# A nanobody against a bS18 acetyltransferase

The target is the [ribosomal protein bS18]-alanine N-acetyltransferase from Oscillospiraceae, or possibly one domain of it. The site is a largely hydrophobic helix face and the strands beside it. Every structure and outcome here is a model's prediction, untested by experiment.

Target sequence: MNKKITVIPMERRHIKEVAQLEALCFSKPWSEQGLLSELVNGTAHFFVAQNEGETIGYIGMHIVCDEAYIANLAVHPGHRKKGVGRTLLHMAQGFALGMGAKFLSLEVRQSNQPAISLYRSEGFKTAGRRKGFYTQPKEDALILTLLFD

Starting nanobody: EVQLVESGGGLVQPGGSLRLSCAASGVTAEIIMMGWFRQAPGKGREFVATHFELGPLSRTNYADSVKGRFTISRDNAGNSVYLQMNSLRAEDTAVYYCLFFLYDPSDDSRFSFYWGQGTQVTVSS

The two are predicted to dock like this:
């Protein structure tokens, strides 16, 4: 089932692997420069999941005052359905709660049922919709929010 | 099974001090974060102080309302967390809960939250 998954803060040494994950997972992946920019952003908190030294997923979030927002969550296609996404999401929840956030919120493609199912199974609820939020292809986003207590 | 027990609450006059303790038992996993939250009557649970340890990440955070008055600490064995509360005020009156955030790489558990049962702090003249 789950092999030993290590979750650690993302560092410069992870950027190439994370960019590769982005290219595997998304039609409009974040660049290495974009990811590097996030590492120096004072509100950004990024974590990688590793198995035997290989980066198999990552999660990034921003925390501003008492609000937390997931920027992205990606799991290597070869490691899906093995709890990596849930593990990363739990790390984000714990970190946001421990930083004093009152909620954790995100946008997700309306068509992305696997991700929506994961978030809802973790207690996220629909808080809204953003029309035309995504491109390539154009698509609405659902806003899903987890209230802490 | 992980269990957290808070102690050290009580009745104290404004300006006084209390030290809360939280002892964990049954911990077999890595402790990533320890912290204190509080809940006043009729209010939601409020962040007070936390300390993270995850690889190179070592970070202590305080709510603005307690900065300079409260100090979080842990024992050397790492299974107890403390909250030193100085210069107490009426608005500090609440039930105080400790929180542990654990990581267990076993198949059944990854990251888990554990809350204590709470200890009452009352600041009253």
């Amino acid at each position: 089932m789950n092999k030993k998954i290590t979750v650690i803060p993302m560092e410069r040494r992870h950027i190439k692997e994370v960019a590769q994950l982005e290219a595997l997972c998304f039609s409009k992946p974040w660049s290495e420069q974009g990811l590097l920019s996030e590492l120096v952003n004072g509100t950004a908190h990024f974590f990688v999941a590793q198995n035997e030294g290989e980066t198999i997923g990552y999660i990034g979030m921003h925390i501003v005052c008492d609000e937390a927002y997931i920027a992205n969550l990606a799991v290597h296609p070869g490691h899906r359905k093995k709890g990596v996404g849930r593990t990363l999401l739990h790390m984000a929840q714990g970190f946001a709660l421990g930083m004093g956030a009152k909620f954790l919120s995100l946008e997700v493609r309306q068509s992305n049922q696997p991700a929506i199912s994961l978030y809802r199974s973790e207690g996220f609820k629909t808080a809204g919709r953003r029309k035309g939020f995504y491109t390539q292809p154009k698509e609405d986003a659902l806003i899903l929010t987890l209230l802490f207590d | 099974e992980v269990q957290l027990v808070e102690s050290g609450g009580g009745l104290v006059q404004p300006g006084g001090s209390l030290r809360l303790s939280c002892a964990a038992s049954g911990v077999t996993a890595e402790i990533i974060m320890m912290g204190w939250f509080r809940q006043a009557p009729g209010k939601g649970r409020e962040f007070v102080a936390t300390h993270f340890e995850l690889g190179p990440l070592s970070r202590t955070n305080y709510a603005d309302s307690v900065k300079g008055r409260f100090t979080i600490s842990r024992d050397n064995a790492g299974n107890s967390v403390y909250l030193q509360m100085n210069s107490l005020r009426a608005e500090d009156t609440a039930v105080y809960y400790c929180l542990f955030f654990l990581y267990d790489p076993s198949d059944d558990s990854r990251f888990s939250f554990y809350w204590g049962q709470g200890t009452q702090v009352t600041v009253s003249s």

Numbering runs sequentially along each chain, with no antibody scheme, and changes always refer to the binder. The starting design, initially the current lead, covers the target helix from T87 to M99 with CDR2 and CDR3, while framework residues F37 and F47 meet target L97 and G100.

## The helix face and neighboring strands

Trial 1, L57P/F113N, is computed to be strongly unfavorable. In the current lead, L57 rests against target F95 and F113 covers target G94 and L97. The variant has no reliable pose, perhaps because proline constrains CDR2 or asparagine suits the nonpolar helix poorly.

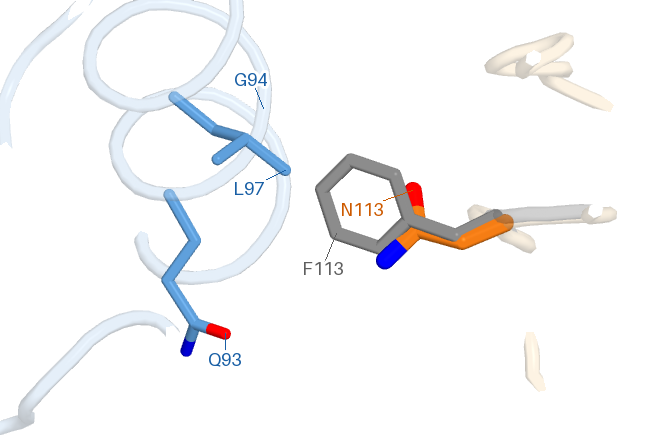
F113N overlaid on the lead's pose near target Q93, G94 and L97, with the old side chain gray, the new one orange and target residues blue. Here and below, any dashes link polar atoms that lie close in one sampled model; the discussion ignores those that don't recur across predictions.

Trial 2 makes T50V/L57W, and the computed effect is unfavorable. Valine still touches target G98 but lacks the hydroxyl that bonded to its backbone. Tryptophan meets target P9 instead of F95, and binder R110 leaves target T87. Any of these losses could outweigh a new contact between binder M33 and target G98.

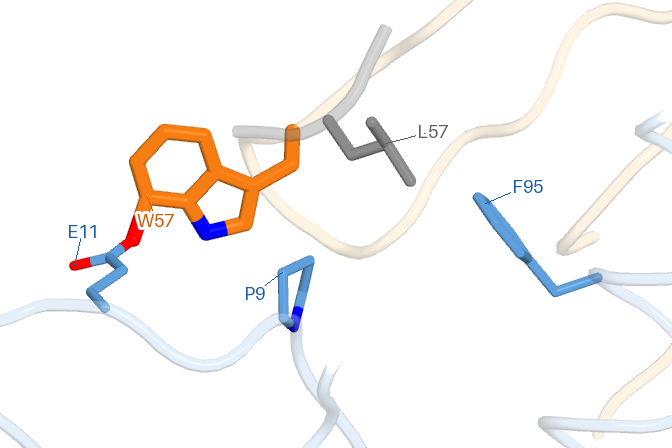
L57W beside target P9, E11 and F95.

L54Q/Y103P, in trial 3, is computed to be very unfavorable. L54 lay among target P9, F47 and M91, and Y103 hydrogen-bonded to the backbone of target I5. The nanobody now docks differently, with Q54 at target I143 and T145 and P103 at target F133. Removing both a hydrophobic contact and a hydrogen bond may undermine the original placement.

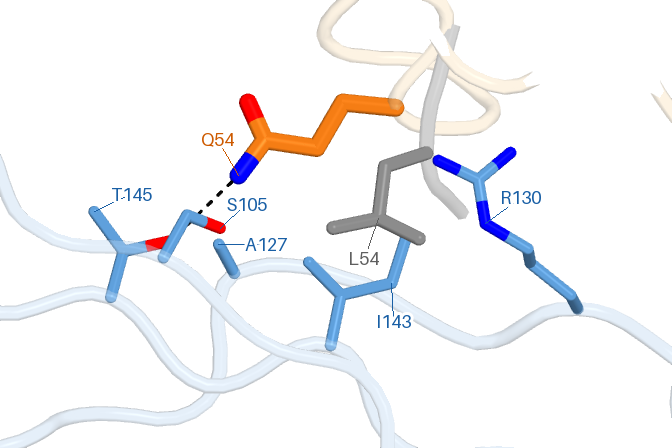
L54Q near target R130, I143 and T145, with the old binder overlaid on the variant's pose.

For trial 4, F101I/F111R, the computed result is sharply unfavorable. F101 covered target M91 and G94, while F111 spanned target V7, T87, H90 and M91. No dependable pose emerges. Isoleucine lacks the flat ring, and arginine brings charge to a mostly nonpolar patch, so either could be responsible.

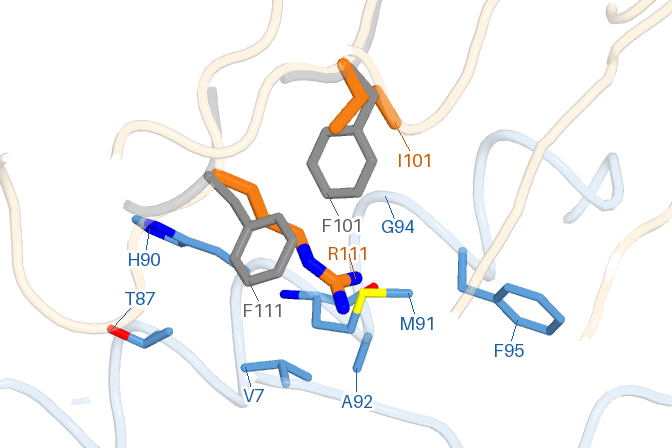
F111R and F101I overlaid on the lead's pose near target V7, T87, H90, M91 and G94.

Trial 5 introduces F52Y/L54R, computed to be highly unfavorable. The model cannot place this variant with confidence. F52 lay against target F95 and G98, and L54 in the hydrophobic patch next door, where a hydroxyl or a charge may be costly to bury.

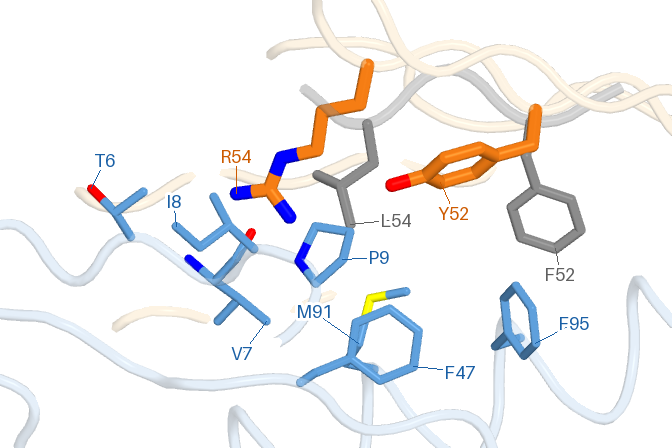
L54R and F52Y overlaid on the lead's pose near target P9, F47, M91 and F95.

In trial 6, F52T/L99W/D107S is computed to be unfavorable. Binder L99 only grazed target L97, and D107 had no lasting partner. The pose changes: T52 bonds to target E67, W99 meets target V64, and S107 brushes target W30. Losing the ring over target F95 is one plausible cause.

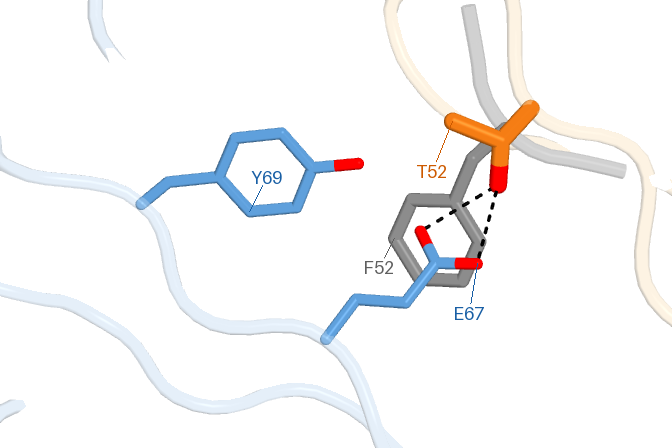
F52T near target E67 and Y69, with the old binder overlaid on the variant's pose.

The computed outcome of trial 7, T50R/F101T/P105Q, is strongly unfavorable. No reliable pose remains. Arginine may be too long for the place T50 held against target G98, and threonine offers target M91 far less surface than F101 did. P105 had only skimmed target K3 and K4.

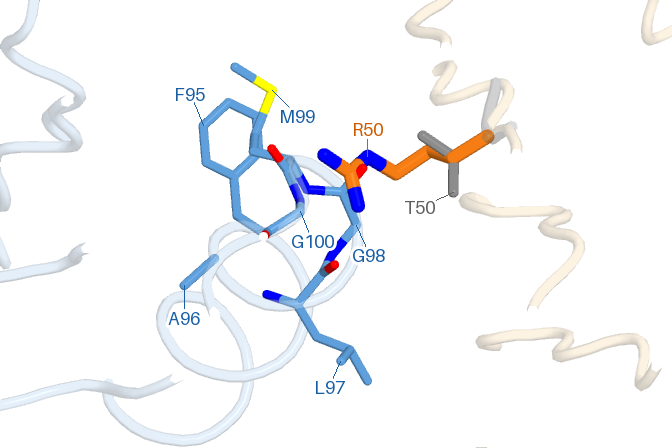
T50R overlaid on the lead's pose beside target F95 through G100.

## The rim and the core it surrounds

Trial 8, D107E/R110K/F111Y, is computed to be neutral, and the lead stays. Tyrosine keeps the contacts with target V7, T87 and M91, loses H90, and bonds to the V7 backbone. Neither E107 nor K110 has a steady partner, so the R110 contact with target T87 goes. Binder P105 meets target K4, and S109 bonds to the target backbone at K3 and I5. Gains and losses may cancel.

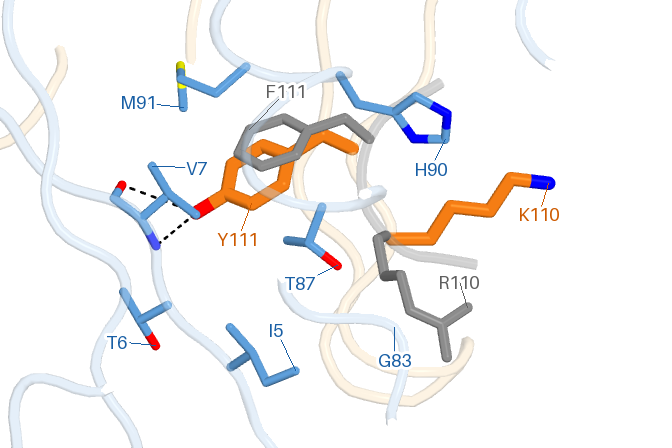
F111Y and R110K near target V7, T87, H90 and M91.

With L57I/F101N/R110T, trial 9 is computed to be very unfavorable. These positions touched target F95, M91 with G94, and T87 respectively, and the variant has no trustworthy pose. Replacing the F101 ring with a small amide is the largest chemical shift, though its effect is not isolated.

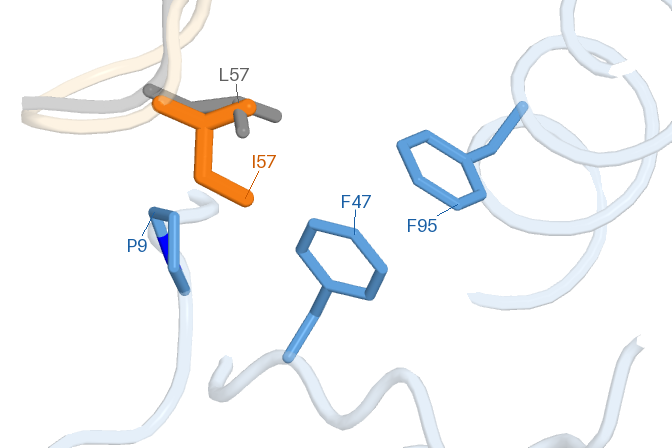
L57I near target P9, F47 and F95.

Trial 10 brings P56S/S109G, which is computed to be favorable. P56 only brushed target P9 and E11, whereas serine hydrogen-bonds to E11. Previously unengaged position 109 now bonds through its backbone to target T87, as does binder D108, perhaps because glycine lets the loop bend closer. Binder Y103 also reaches T87 as R110 leaves it. This becomes the current lead.

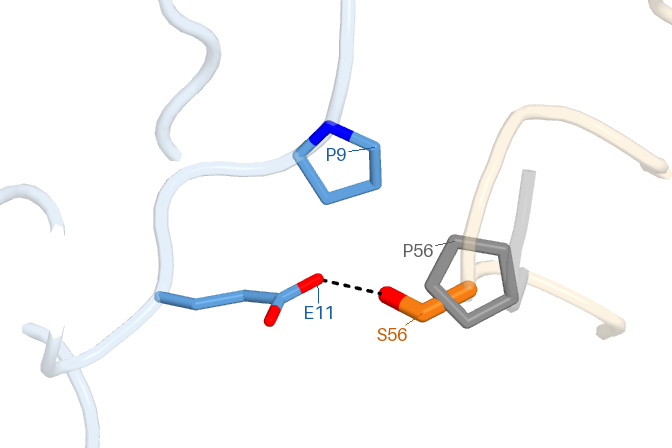
P56S beside target P9 and E11.

F52Y/F101H/F111Y, in trial 11, is computed to be sharply unfavorable. Three rings that covered the target helix from T87 to G98 become more polar, and the pose is no longer reliable. F111Y was tolerated in trial 8, so suspicion falls more on the other two changes.

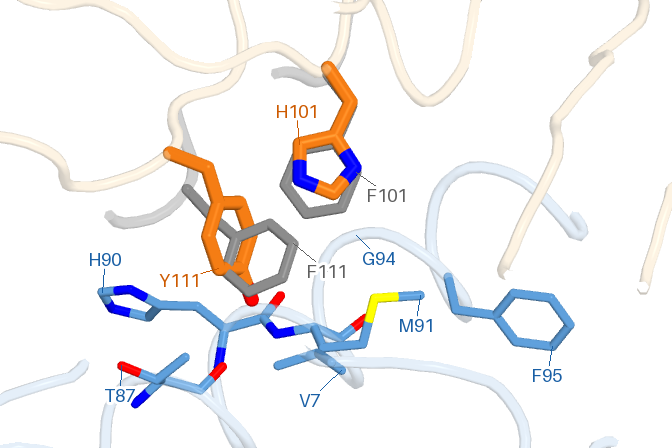
F111Y and F101H overlaid on the lead's pose near target V7, T87, H90, M91 and G94.

## CDR3 between the N-terminus and the helix

Trial 12 makes S106D/D108N, and the computed effect is favorable. S106 had no steady contact, but aspartate forms a salt bridge with target K4. N108 keeps the backbone bond to target T87 and adds hydrogen bonds to target N2 and the K3 backbone, plausibly helped by an amide that can both donate and accept. Binder Y103 trades target T87 for V7, and L99 settles against target L97. Both changes join the current lead.

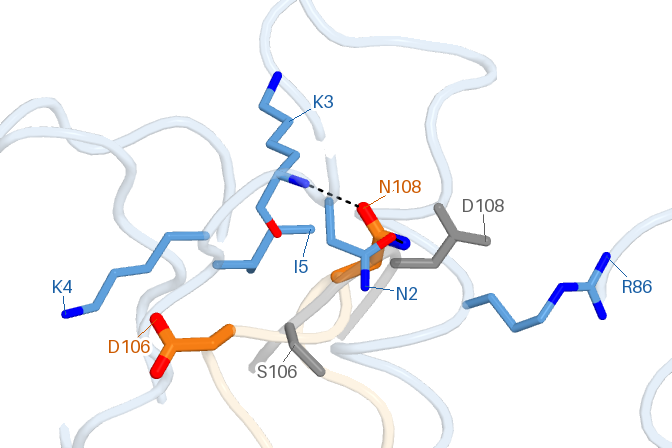
D108N and S106D near target N2, K3, K4 and I5.

In trial 13, I32N/L57F/F113L is computed to be strongly unfavorable. N32 loses the contact isoleucine made with target M91, and L113 keeps target L97 but not G94. F57 leaves target F95 for P9, as tryptophan did, suggesting that large rings fit poorly here. Binder F52 also slips off target G98, and new contacts from M33 and L54 apparently do not compensate.

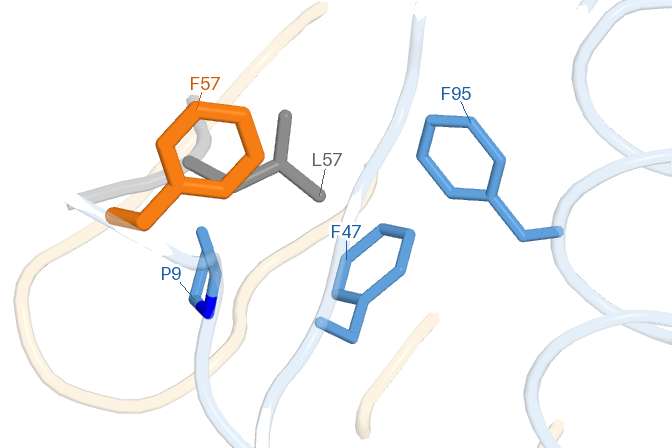
L57F near target P9, F47 and F95.

For F101V/F111P, trial 14, the computed result is highly unfavorable. Valine no longer holds target M91 or G94. Proline retains target H90 and M91, with a backbone bond to H90, but gives up V7 and T87. Binder F52 loses target G98 and N108 loses target N2, suggesting that smaller side chains here unsettle the wider interface.

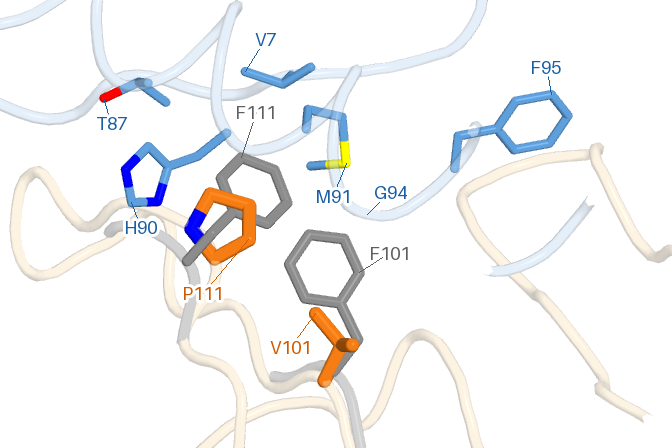
F111P and F101V near target V7, T87, H90, M91 and G94.

Trial 15, D107N/R110K/F113L, is computed to be favorable. N107 keeps the bond aspartate made to target N2, and position 110 still has no steady partner. L113 only grazes target L97, where phenylalanine covered both G94 and L97. Binder L99 also loses target L97, and G109 its bond to target T87. The contacts do not explain the gain, but it suggests F113L was not the main problem in trial 13. All three changes enter the current lead.

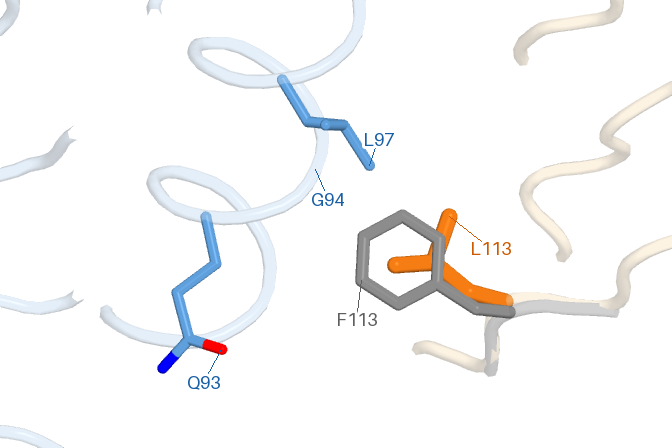
F113L near target Q93, G94 and L97.

Trial 16 combines F52L/F111S and is computed to be very unfavorable. F52 covered target F95, G98 and M99, and F111 linked target V7 to the helix. Without these rings the nanobody docks elsewhere, with L52 against target Y69 and F103, and S111 just reaching target A71 and F133.

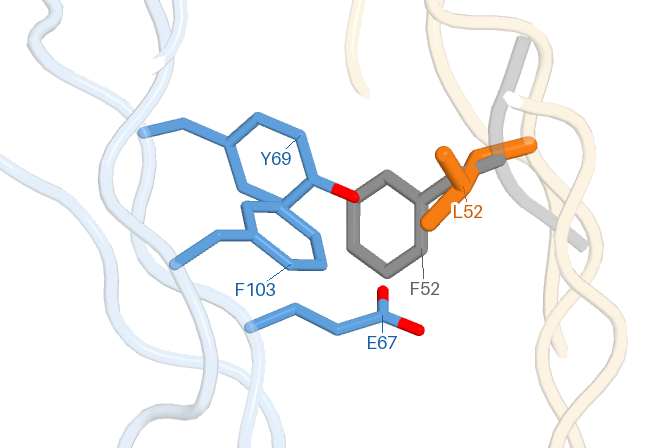
F52L near target E67, Y69 and F103, with the old binder overlaid on the variant's pose.

## What this target wants from a binder

The best design comes from trial 15 and carries P56S/S106D/D107N/D108N/S109G/R110K/F113L. It is computed to be far more favorable than the start, with a confidently predicted interface.

Final nanobody: EVQLVESGGGLVQPGGSLRLSCAASGVTAEIIMMGWFRQAPGKGREFVATHFELGSLSRTNYADSVKGRFTISRDNAGNSVYLQMNSLRAEDTAVYYCLFFLYDPDNNGKFSLYWGQGTQVTVSS

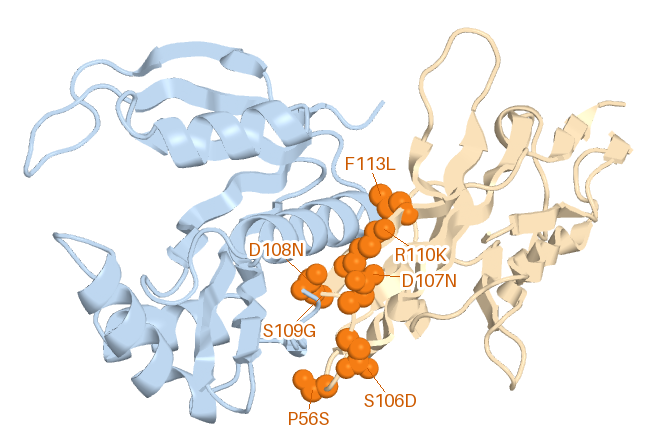
The final complex, with the target pale blue, the binder pale orange and side chains that differ from the start as orange spheres.

Changes always came in groups, so preferences at single positions are inferences. The predictions favor an aromatic core: binder F52 over target F95, G98 and M99, F101 over target M91 and G94, and F111 across target V7, T87, H90 and M91. Tyrosine appears tolerable at 111, and position 113 can shrink to leucine. Around the core, they favor keeping leucines at 54 and 57, against target M91 and F95 respectively, and the T50 hydroxyl at the target G98 backbone.

At the rim, the predictions favor hydrogen-bonding side chains: S56 for target E11, Y103 for the target I5 and V7 backbone, N107 for target N2, and N108 for target N2 and K3. D106 and G109 arrived with gains, although their direct contacts do not persist in the final model.

The predictions argue against shrinking the rings at 52, 101 and 111, making 52, 54 or 101 more polar, putting a charge at 111, or placing a bulky ring at 57.